# Stepwise mutation of a minibinder against a CheX-like protein

A loop phenylalanine, directly after a methionine and a cysteine, marked the site examined on the target, a chemotaxis phosphatase CheX-like domain-containing protein from Acidobacteriaceae. The binder was an 84-residue minibinder. All structures and binding outcomes were computer predictions, not measurements.

Target sequence: MSVEQISATLQTAMTEVLESMCFILPGEPVDMAAFAGEPWMEHTLTFHGPEEGRFGIRAPRPVAVRIASDFLGEDPVDLSEQQVGEVMNELANMVCGNVLGHCYHDHAFALTSPTMMNPVTQEQGAQFDWEEGVLVAWVKTY

Starting binder: MLRVTVRAGGVEFERVYEVRFQEQLLFVFPRARRAVPLDRKTIREAWEKLKEAYDAIRAGAERATVTVTDEDGNTLTITLEPVD

Structure prediction before any mutation:
């Protein structure tokens, strides 16, 4: 599978998950200066089957808080760090499962439980942009 | 092959396709929201139930149905049926 096919599949997967569960639609890229100095959150898992590898998502922390707020339907001030992390883990599961479903129609995979990665990686992937945020997803096969 | 039937707001949609991962079922929610204004809480409930329905299909059930109703009485029904 080519880099372009992987990137397109990652973009599609992020779109389907964010629209379905968070009511987030793609839009004009956010001005990244808004997140200058903000730490990023990254959540990763491994998958095992016909292909083996790692999958991850990452976003600036304020964006991750907004995603969790949208996912749960709760005000950001009412969210704990644990809730934000749990939503990001679920998001990683959902995007990864969607990617694998698109790429490997005839095969089953086992996914490890996602965990927060610290420090964040520099893995290259696909970027989903909207007016209030950005989400990056990446996949690396062994 | 799986027949996925969605009923919402007097509208019915059906898709028959290969489903290997439960996340391939997420398409039902944007489609349902075009017919009825379901909120995030109701969508999240429906998704949890849909995952259980898919697990039942994978375990051998011939049919599984999910029904959720929001606070306004709007109903979403999703039926999964294996087909050849």
């Amino acid at each position: 599978m080519s880099v372009e096919q992987i990137s397109a599949t990652l973009q599609t997967a992020m779109t389907e998950v964010l629209e379905s569960m968070c009511f987030i639609l793609p839009g004009e890229p956010v001005d990244m200066a808004a997140f200058a100095g903000e730490p990023w959150m990254e959540h990763t898992l491994t998958f095992h089957g016909p292909e083996e590898g790692r999958f991850g998502i990452r976003a600036p922390r304020p964006v991750a808080v907004r995603i969790a707020s949208d996912f749960l339907g709760e005000d950001p001030v009412d969210l704990s760090e644990q809730q934000v992390g749990e939503v990001m883990n679920e998001l990683a599961n959902m995007v990864c499962g969607n990617v694998l479903g698109h790429c490997y129609h005839d095969h089953a995979f086992a996914l490890t439980s996602p965990t927060m990665m610290n420090p964040v990686t520099q893995e290259q992937g696909a970027q989903f942009d909207w007016e209030e945020g950005v989400l990056v997803a990446w996949v690396k096969t062994y | 092959m799986l027949r996925v039937t969605v009923r919402a707001g007097g509208v019915e949609f059906e898709r028959v396709y290969e489903v290997r991962f439960q996340e391939q079922l997420l398409f039902v929610f944007p489609r349902a929201r075009r017919a009825v204004p379901l909120d995030r809480k109701t969508i999240r409930e429906a998704w949890e139930k849909l995952k259980e329905a898919y697990d039942a299909i994978r375990a051998g059930a011939e049919r599984a149905t999910v029904t959720v109703t929001d606070e306004d009485g709007n109903t979403l029904t999703i039926t999964l049926e294996p087909v050849d």

Each step mutated the baseline, the best design up to that point.

(1) The binder carrying F27N was predicted to outperform the starting design and became the baseline. The start had no reliable bound position, whereas the mutant docked with Asn27, in helix 1, grazing target Glu16. A small polar side chain may have been easier to accommodate than the ring, but so faint a contact explained little.

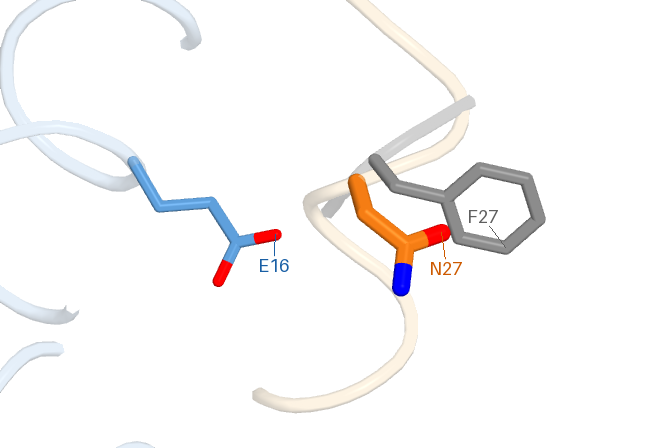
F27N near target Glu16, with the old side chain gray, the new one orange and the target residue blue. Dashes in these pictures mark polar contacts in a single prediction; the description keeps to bonds found in a majority of the models.

(2) Introducing E18P+R20N increased predicted affinity, and both loop mutations were kept. Binder position 20 still lay against target His105, but its hydrogen bond moved from that residue's backbone to the backbone of Tyr104. Binder position 18 had no lasting contact before or after. Proline may have stiffened the loop, although neither mutation was tested alone.

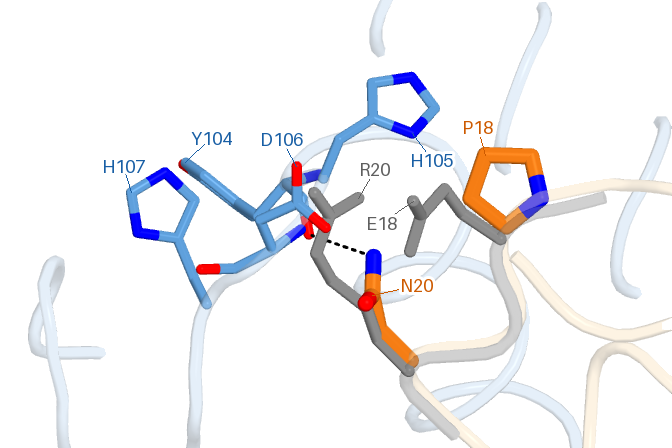
E18P+R20N beside target Tyr104, His105, Asp106 and His107.

(3) With N27D+R40E, modelled binding suffered greatly, and the baseline stood. Binder Arg40, in helix 2, had rested on target Phe23 and held Asp70 through a salt bridge and a hydrogen bond to its backbone. The mutant no longer docked reliably. Both new acids plausibly met repulsion, Glu40 from target Asp70 and Asp27 from target Glu16.

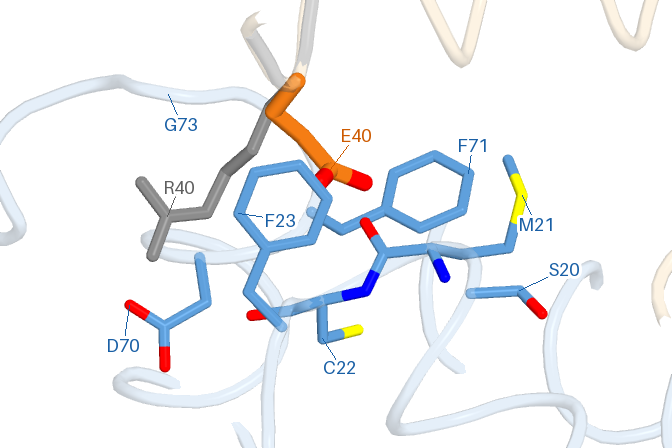
R40E laid onto the earlier pose, near target Met21, Phe23 and Asp70.

(4) The computed outcome of E23Y was negative for binding, and it was not adopted. In helix 1, binder Tyr23 kept the glutamate's contacts with target Met94 and Gly97 and reached Asn93, but a backbone hydrogen bond to Asn98 disappeared. Binder Leu26 also left target Val17 and Ser20, suggesting that the ring fitted at its neighbours' expense.

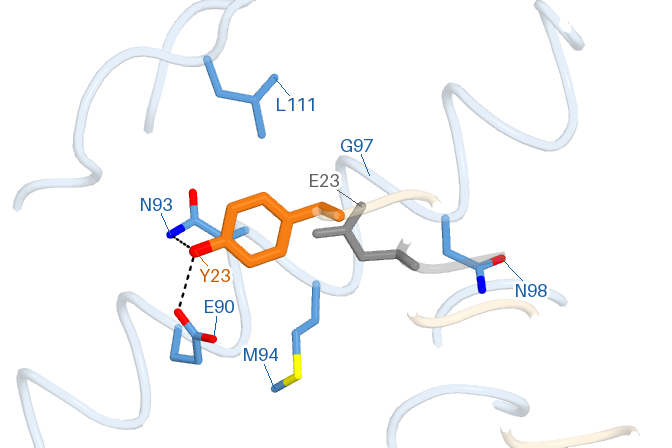
E23Y among target Asn93, Met94, Gly97 and Asn98.

(5) Under E23Y+L26I, the predicted interface became stronger, giving a new baseline. The binder shifted, and its Tyr23 now hydrogen-bonded to target Glu90 and Asn93 and lay against Leu111. Binder position 26 exchanged target Val17 and Ser20 for Asn98 while keeping Met21 and Met94, and binder Pro18 reached target Asp106, His107 and Ala108. Since E23Y alone had been unfavorable, the β-branched isoleucine probably allowed a placement that suited the ring.

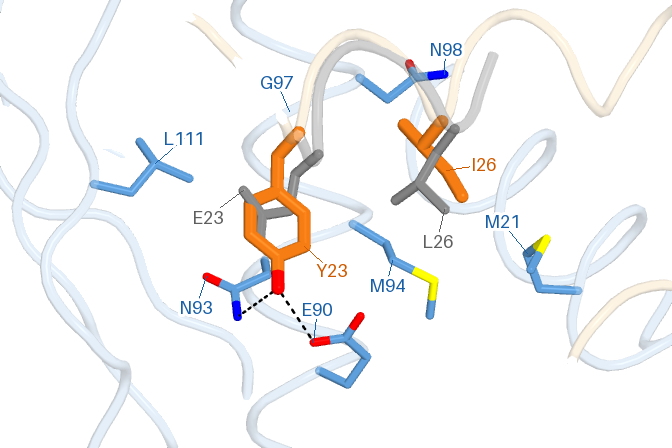
E23Y+L26I, with the old binder laid onto the new pose, near target Met21, Glu90, Asn93 and Met94.

(6) The N20G variant outperformed the baseline in predicted binding and replaced it. This loop position only brushed target Ala108 and Phe109 with either residue, so contacts did not explain the gain. Glycine may have eased the turn of the backbone.

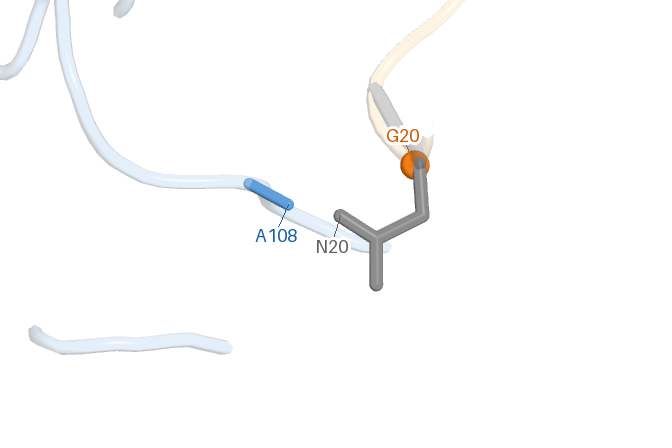
N20G beside target Ala108.

(7) Introducing N27R+L38F+K51E sharply decreased predicted affinity, and the set was dropped. Binder Arg27 added contacts with target Gly101 and His102, while binder loop position 38 still only grazed target Phe23. In helix 2, K51E replaced a salt bridge to target Glu90 with a like charge. That reversal was the likeliest cause, though it was not isolated.

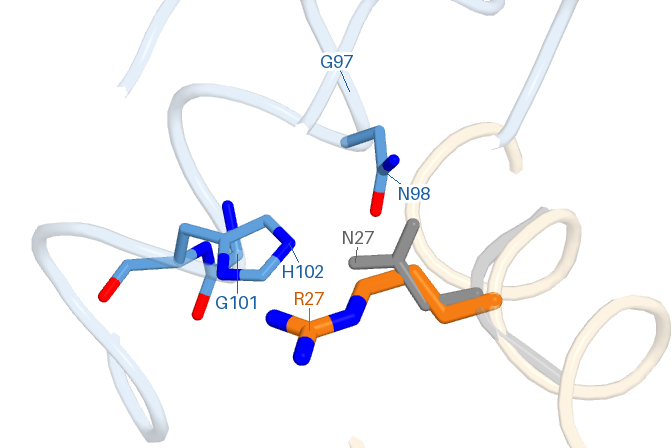
N27R near target Asn98, Gly101 and His102.

(8) With P18R, computed binding suffered heavily, so proline stayed. Binder Pro18 had lain along target Asp106, His107 and Ala108. Arginine gained a hydrogen bond to the Asp106 backbone but left the rest of that stretch, and binder Tyr23 lost its packing against target Glu90. The compact, rigid ring apparently fitted this loop better than a long, flexible chain.

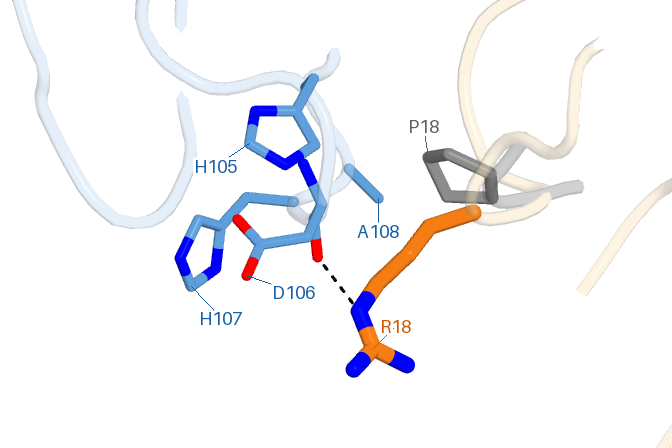
P18R beside target Asp106, His107 and Ala108.

(9) The computed result for Y23D+R40F was strongly negative, and the pair was discarded. No dependable docking remained once binder Tyr23 and Arg40 were removed. Aspartate presumably brought negative charge toward target Glu90, while phenylalanine could not pair with target Asp70. Either might have been responsible.

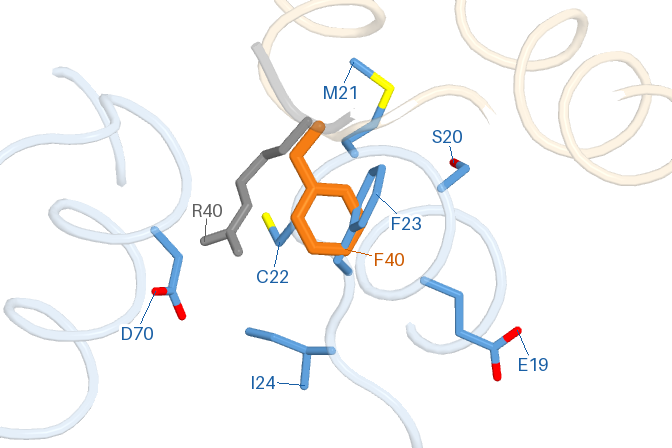
R40F laid onto the earlier pose, near target Met21, Phe23 and Asp70.

(10) Under F21N+E71K, the modelled interface strengthened, and both mutations were carried forward. Binder loop residue Phe21 had nestled among target Gly97, Leu100, Ala108, Phe109 and Leu111. Asparagine kept Leu111 and hydrogen-bonded to the Phe109 backbone. Binder Arg15 and Gln24 gained bonds to the backbone of target His105 and His107, respectively, although binder Arg40 lost its salt bridge. Backbone bonding may have outweighed the lost packing, but a contribution from E71K, in a loop without steady contact, could not be excluded.

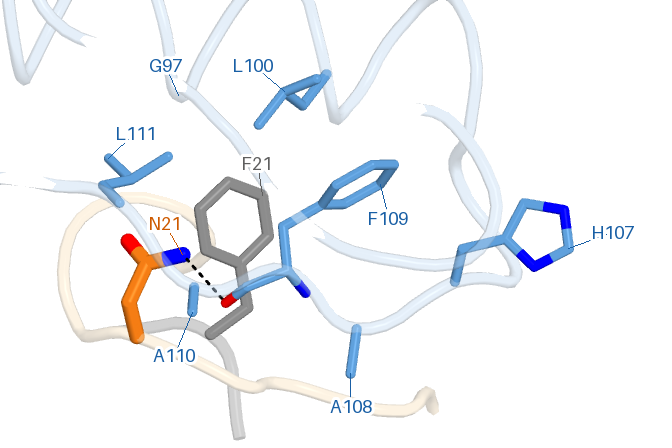
F21N among target Ala108, Phe109 and Leu111.

(11) The binder carrying D84G roughly matched the baseline in predicted binding and was not kept. Neither residue at this C-terminal position engaged the target steadily.

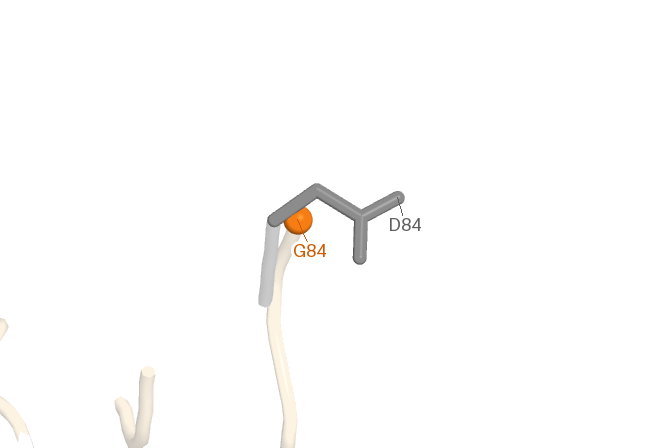
D84G, with no target residue close enough to draw.

(12) Introducing K49R+T67S left predicted affinity essentially unchanged, and the baseline stood. Both mutations were conservative, and their sites in helix 2 and strand 3 made no persistent target contact.

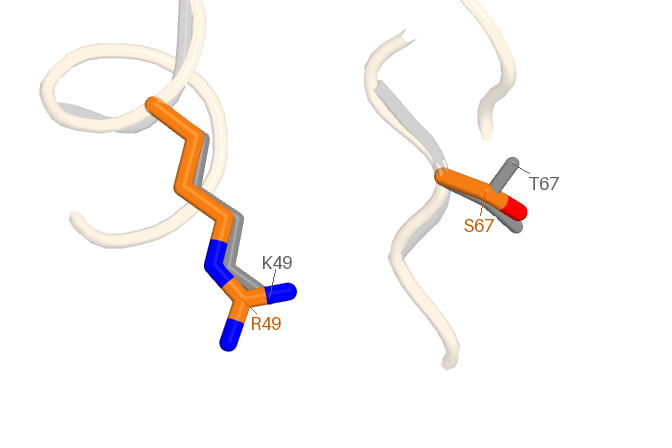
K49R+T67S, with no target residue within drawing range.

(13) With R15Y+V19K, predicted binding suffered severely, and neither was retained. In strand 2, tyrosine lost the bond from binder Arg15 to the backbone of target His105, while binder loop position 19 still only skimmed target Ala108. Binder Asn21 and Gln24 also lost their bonds to target Phe109 and His107, respectively, suggesting that the contacts along this loop depended on one another.

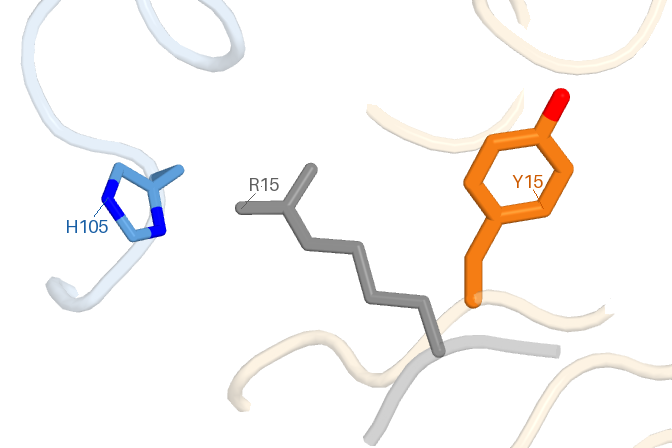
R15Y near target His105.

(14) The computed outcome of Y23L+Q24R was strongly negative, leaving the baseline in place. Binder Tyr23 had hydrogen-bonded to target Glu90, and its helix neighbour Gln24 to the backbone of target His107 and Phe109. The mutant found no convincing placement. Leucine lacked the hydroxyl and arginine the compact amide, but their effects were not separated.

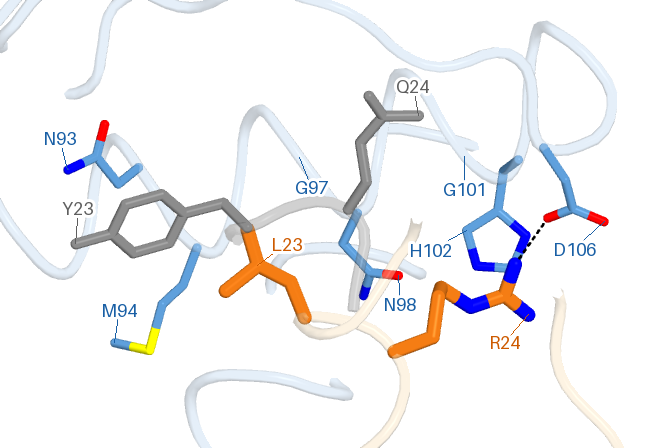
Y23L+Q24R near target Asn93, Met94, Gly101 and Asp106.

(15) Under P30V+A35H+R58A, the predicted interface became stronger, and this design became the baseline. Binder Val30 kept the proline's contact with target Glu16 but left Ser20, whose backbone now bonded to binder Arg33. The binder's helical positions 35 and 58 made no steady contact. Removing proline may have regularized helix 1, but the contacts offered no clear explanation.

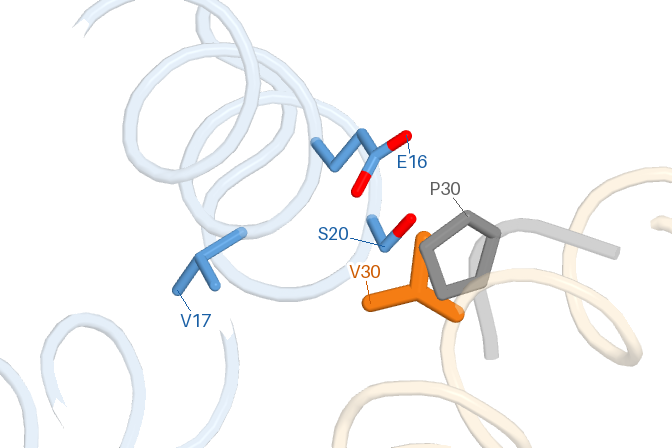
P30V beside target Glu16, Val17 and Ser20.

(16) The V30K+R40K variant underperformed the baseline in modelled binding and was dropped. The lysines formed salt bridges with target Glu16 and Asp70, respectively. However, binder position 40 lost its packing against Asp70 and its bond to that backbone, and binder Arg44 left target Leu72. Added charge pairs apparently did not make up for the altered fit.

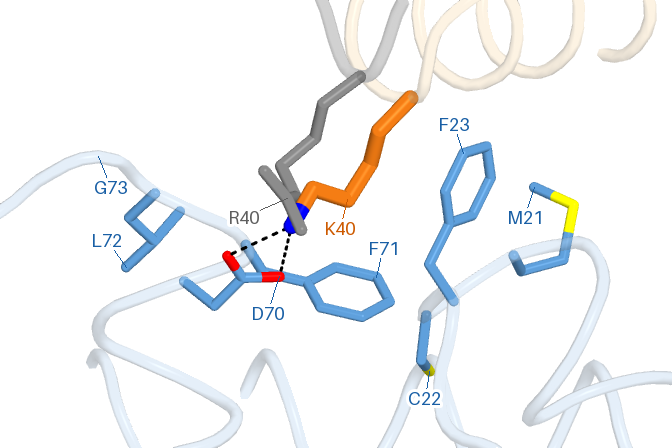
R40K near target Phe23, Asp70 and Leu72.

(17) Introducing Y23F+R34Q left computed affinity about the same, and the baseline was retained. The phenylalanine still lay against target Glu90, Asn93 and Leu111 without the hydroxyl bond, while R34Q, in helix 1, removed a salt bridge to target Glu16. Both polar links seemed dispensable, though new contacts from binder Asn27 to target Asn98 and Gly101 may have compensated.

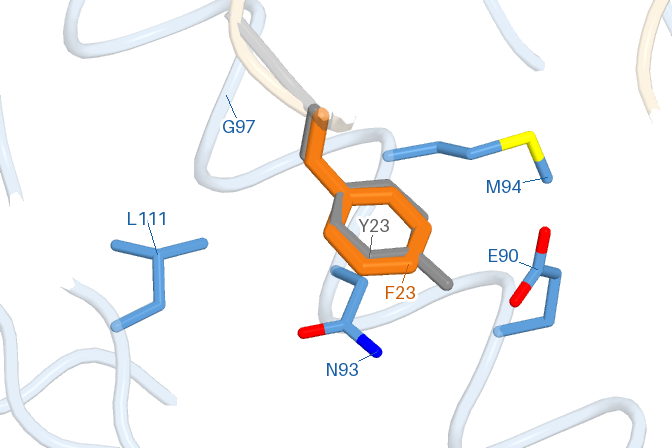
Y23F among target Glu90, Asn93, Met94 and Leu111.

(18) With R33E+I43V, predicted binding was largely unaffected, and the pair was not adopted. Binder Glu33, in helix 1, bonded to target Ser20 in place of arginine's bond to its backbone. The shorter binder Val43, in helix 2, kept target Met21 but lost Phe23. New packing elsewhere, including binder Ile26 against target Met21, may have offset this.

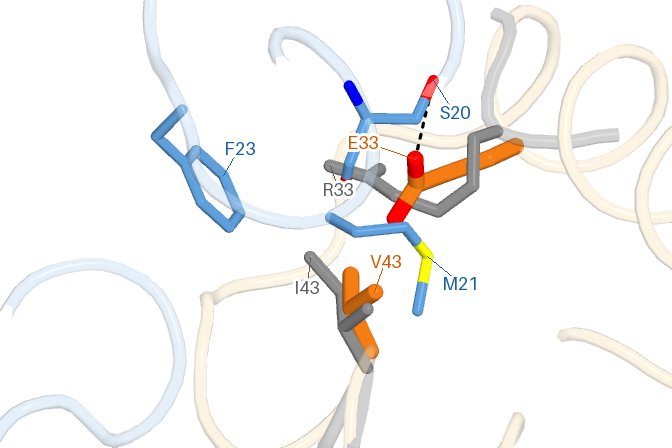
R33E+I43V beside target Ser20, Met21 and Phe23.

(19) The computed result for P18L+Y23E was negative, and the baseline stood. Binder Leu18 preserved the proline's contacts, whereas binder Glu23 left target Met94 and set a like charge beside Glu90. Repulsion was the likelier cause. Glutamate had beaten tyrosine in step 4, but that was before the binder shifted, when it faced target Asn98 instead.

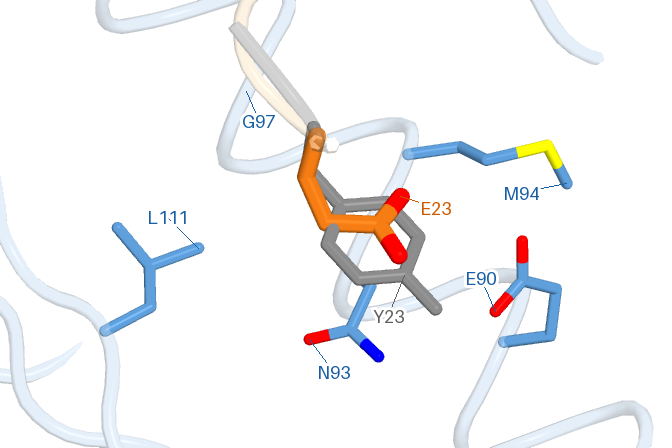
Y23E near target Glu90, Asn93 and Leu111.

The best design came from step 15 and was predicted to bind far better than the start. It carried E18P+R20G+F21N+E23Y+L26I+F27N+P30V+A35H+R58A+E71K.

Final binder: MLRVTVRAGGVEFERVYPVGNQYQLINVFVRARRHVPLDRKTIREAWEKLKEAYDAIAAGAERATVTVTDKDGNTLTITLEPVD

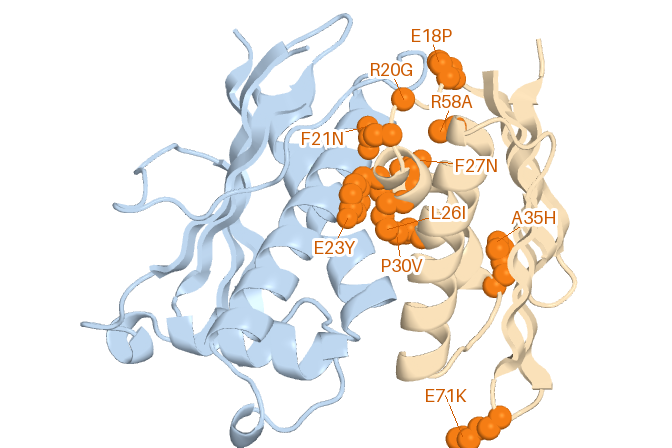
The final complex, with the target pale blue, the binder pale orange and side chains that differ from the start as orange spheres.

Against the target helix bearing Glu90, Met94 and Asn98, the predictions favored an aromatic residue at binder position 23 together with Ile26, and a small polar Asn27. Along the target loop from His105 to Leu111, they favored a binder with compact Pro18, flexible Gly20, and Arg15, Asn21 and Gln24 hydrogen-bonding to the target backbone. In binder helix 2, they favored Arg40 against target Phe23 and Asp70, and Lys51 opposite target Glu90. Binder Phe29, Ile43 and Trp47 gave target Met21 a hydrophobic cover, though only Ile43 was varied.

The predictions disfavored arginine at binder position 18 and, in the final pose, acids facing target Glu90 or Asp70. Designs that gave up binder Arg15, Gln24 or Arg40 also fared worse. Most of these preferences were inferred from combined mutations and so remained tentative for any single position.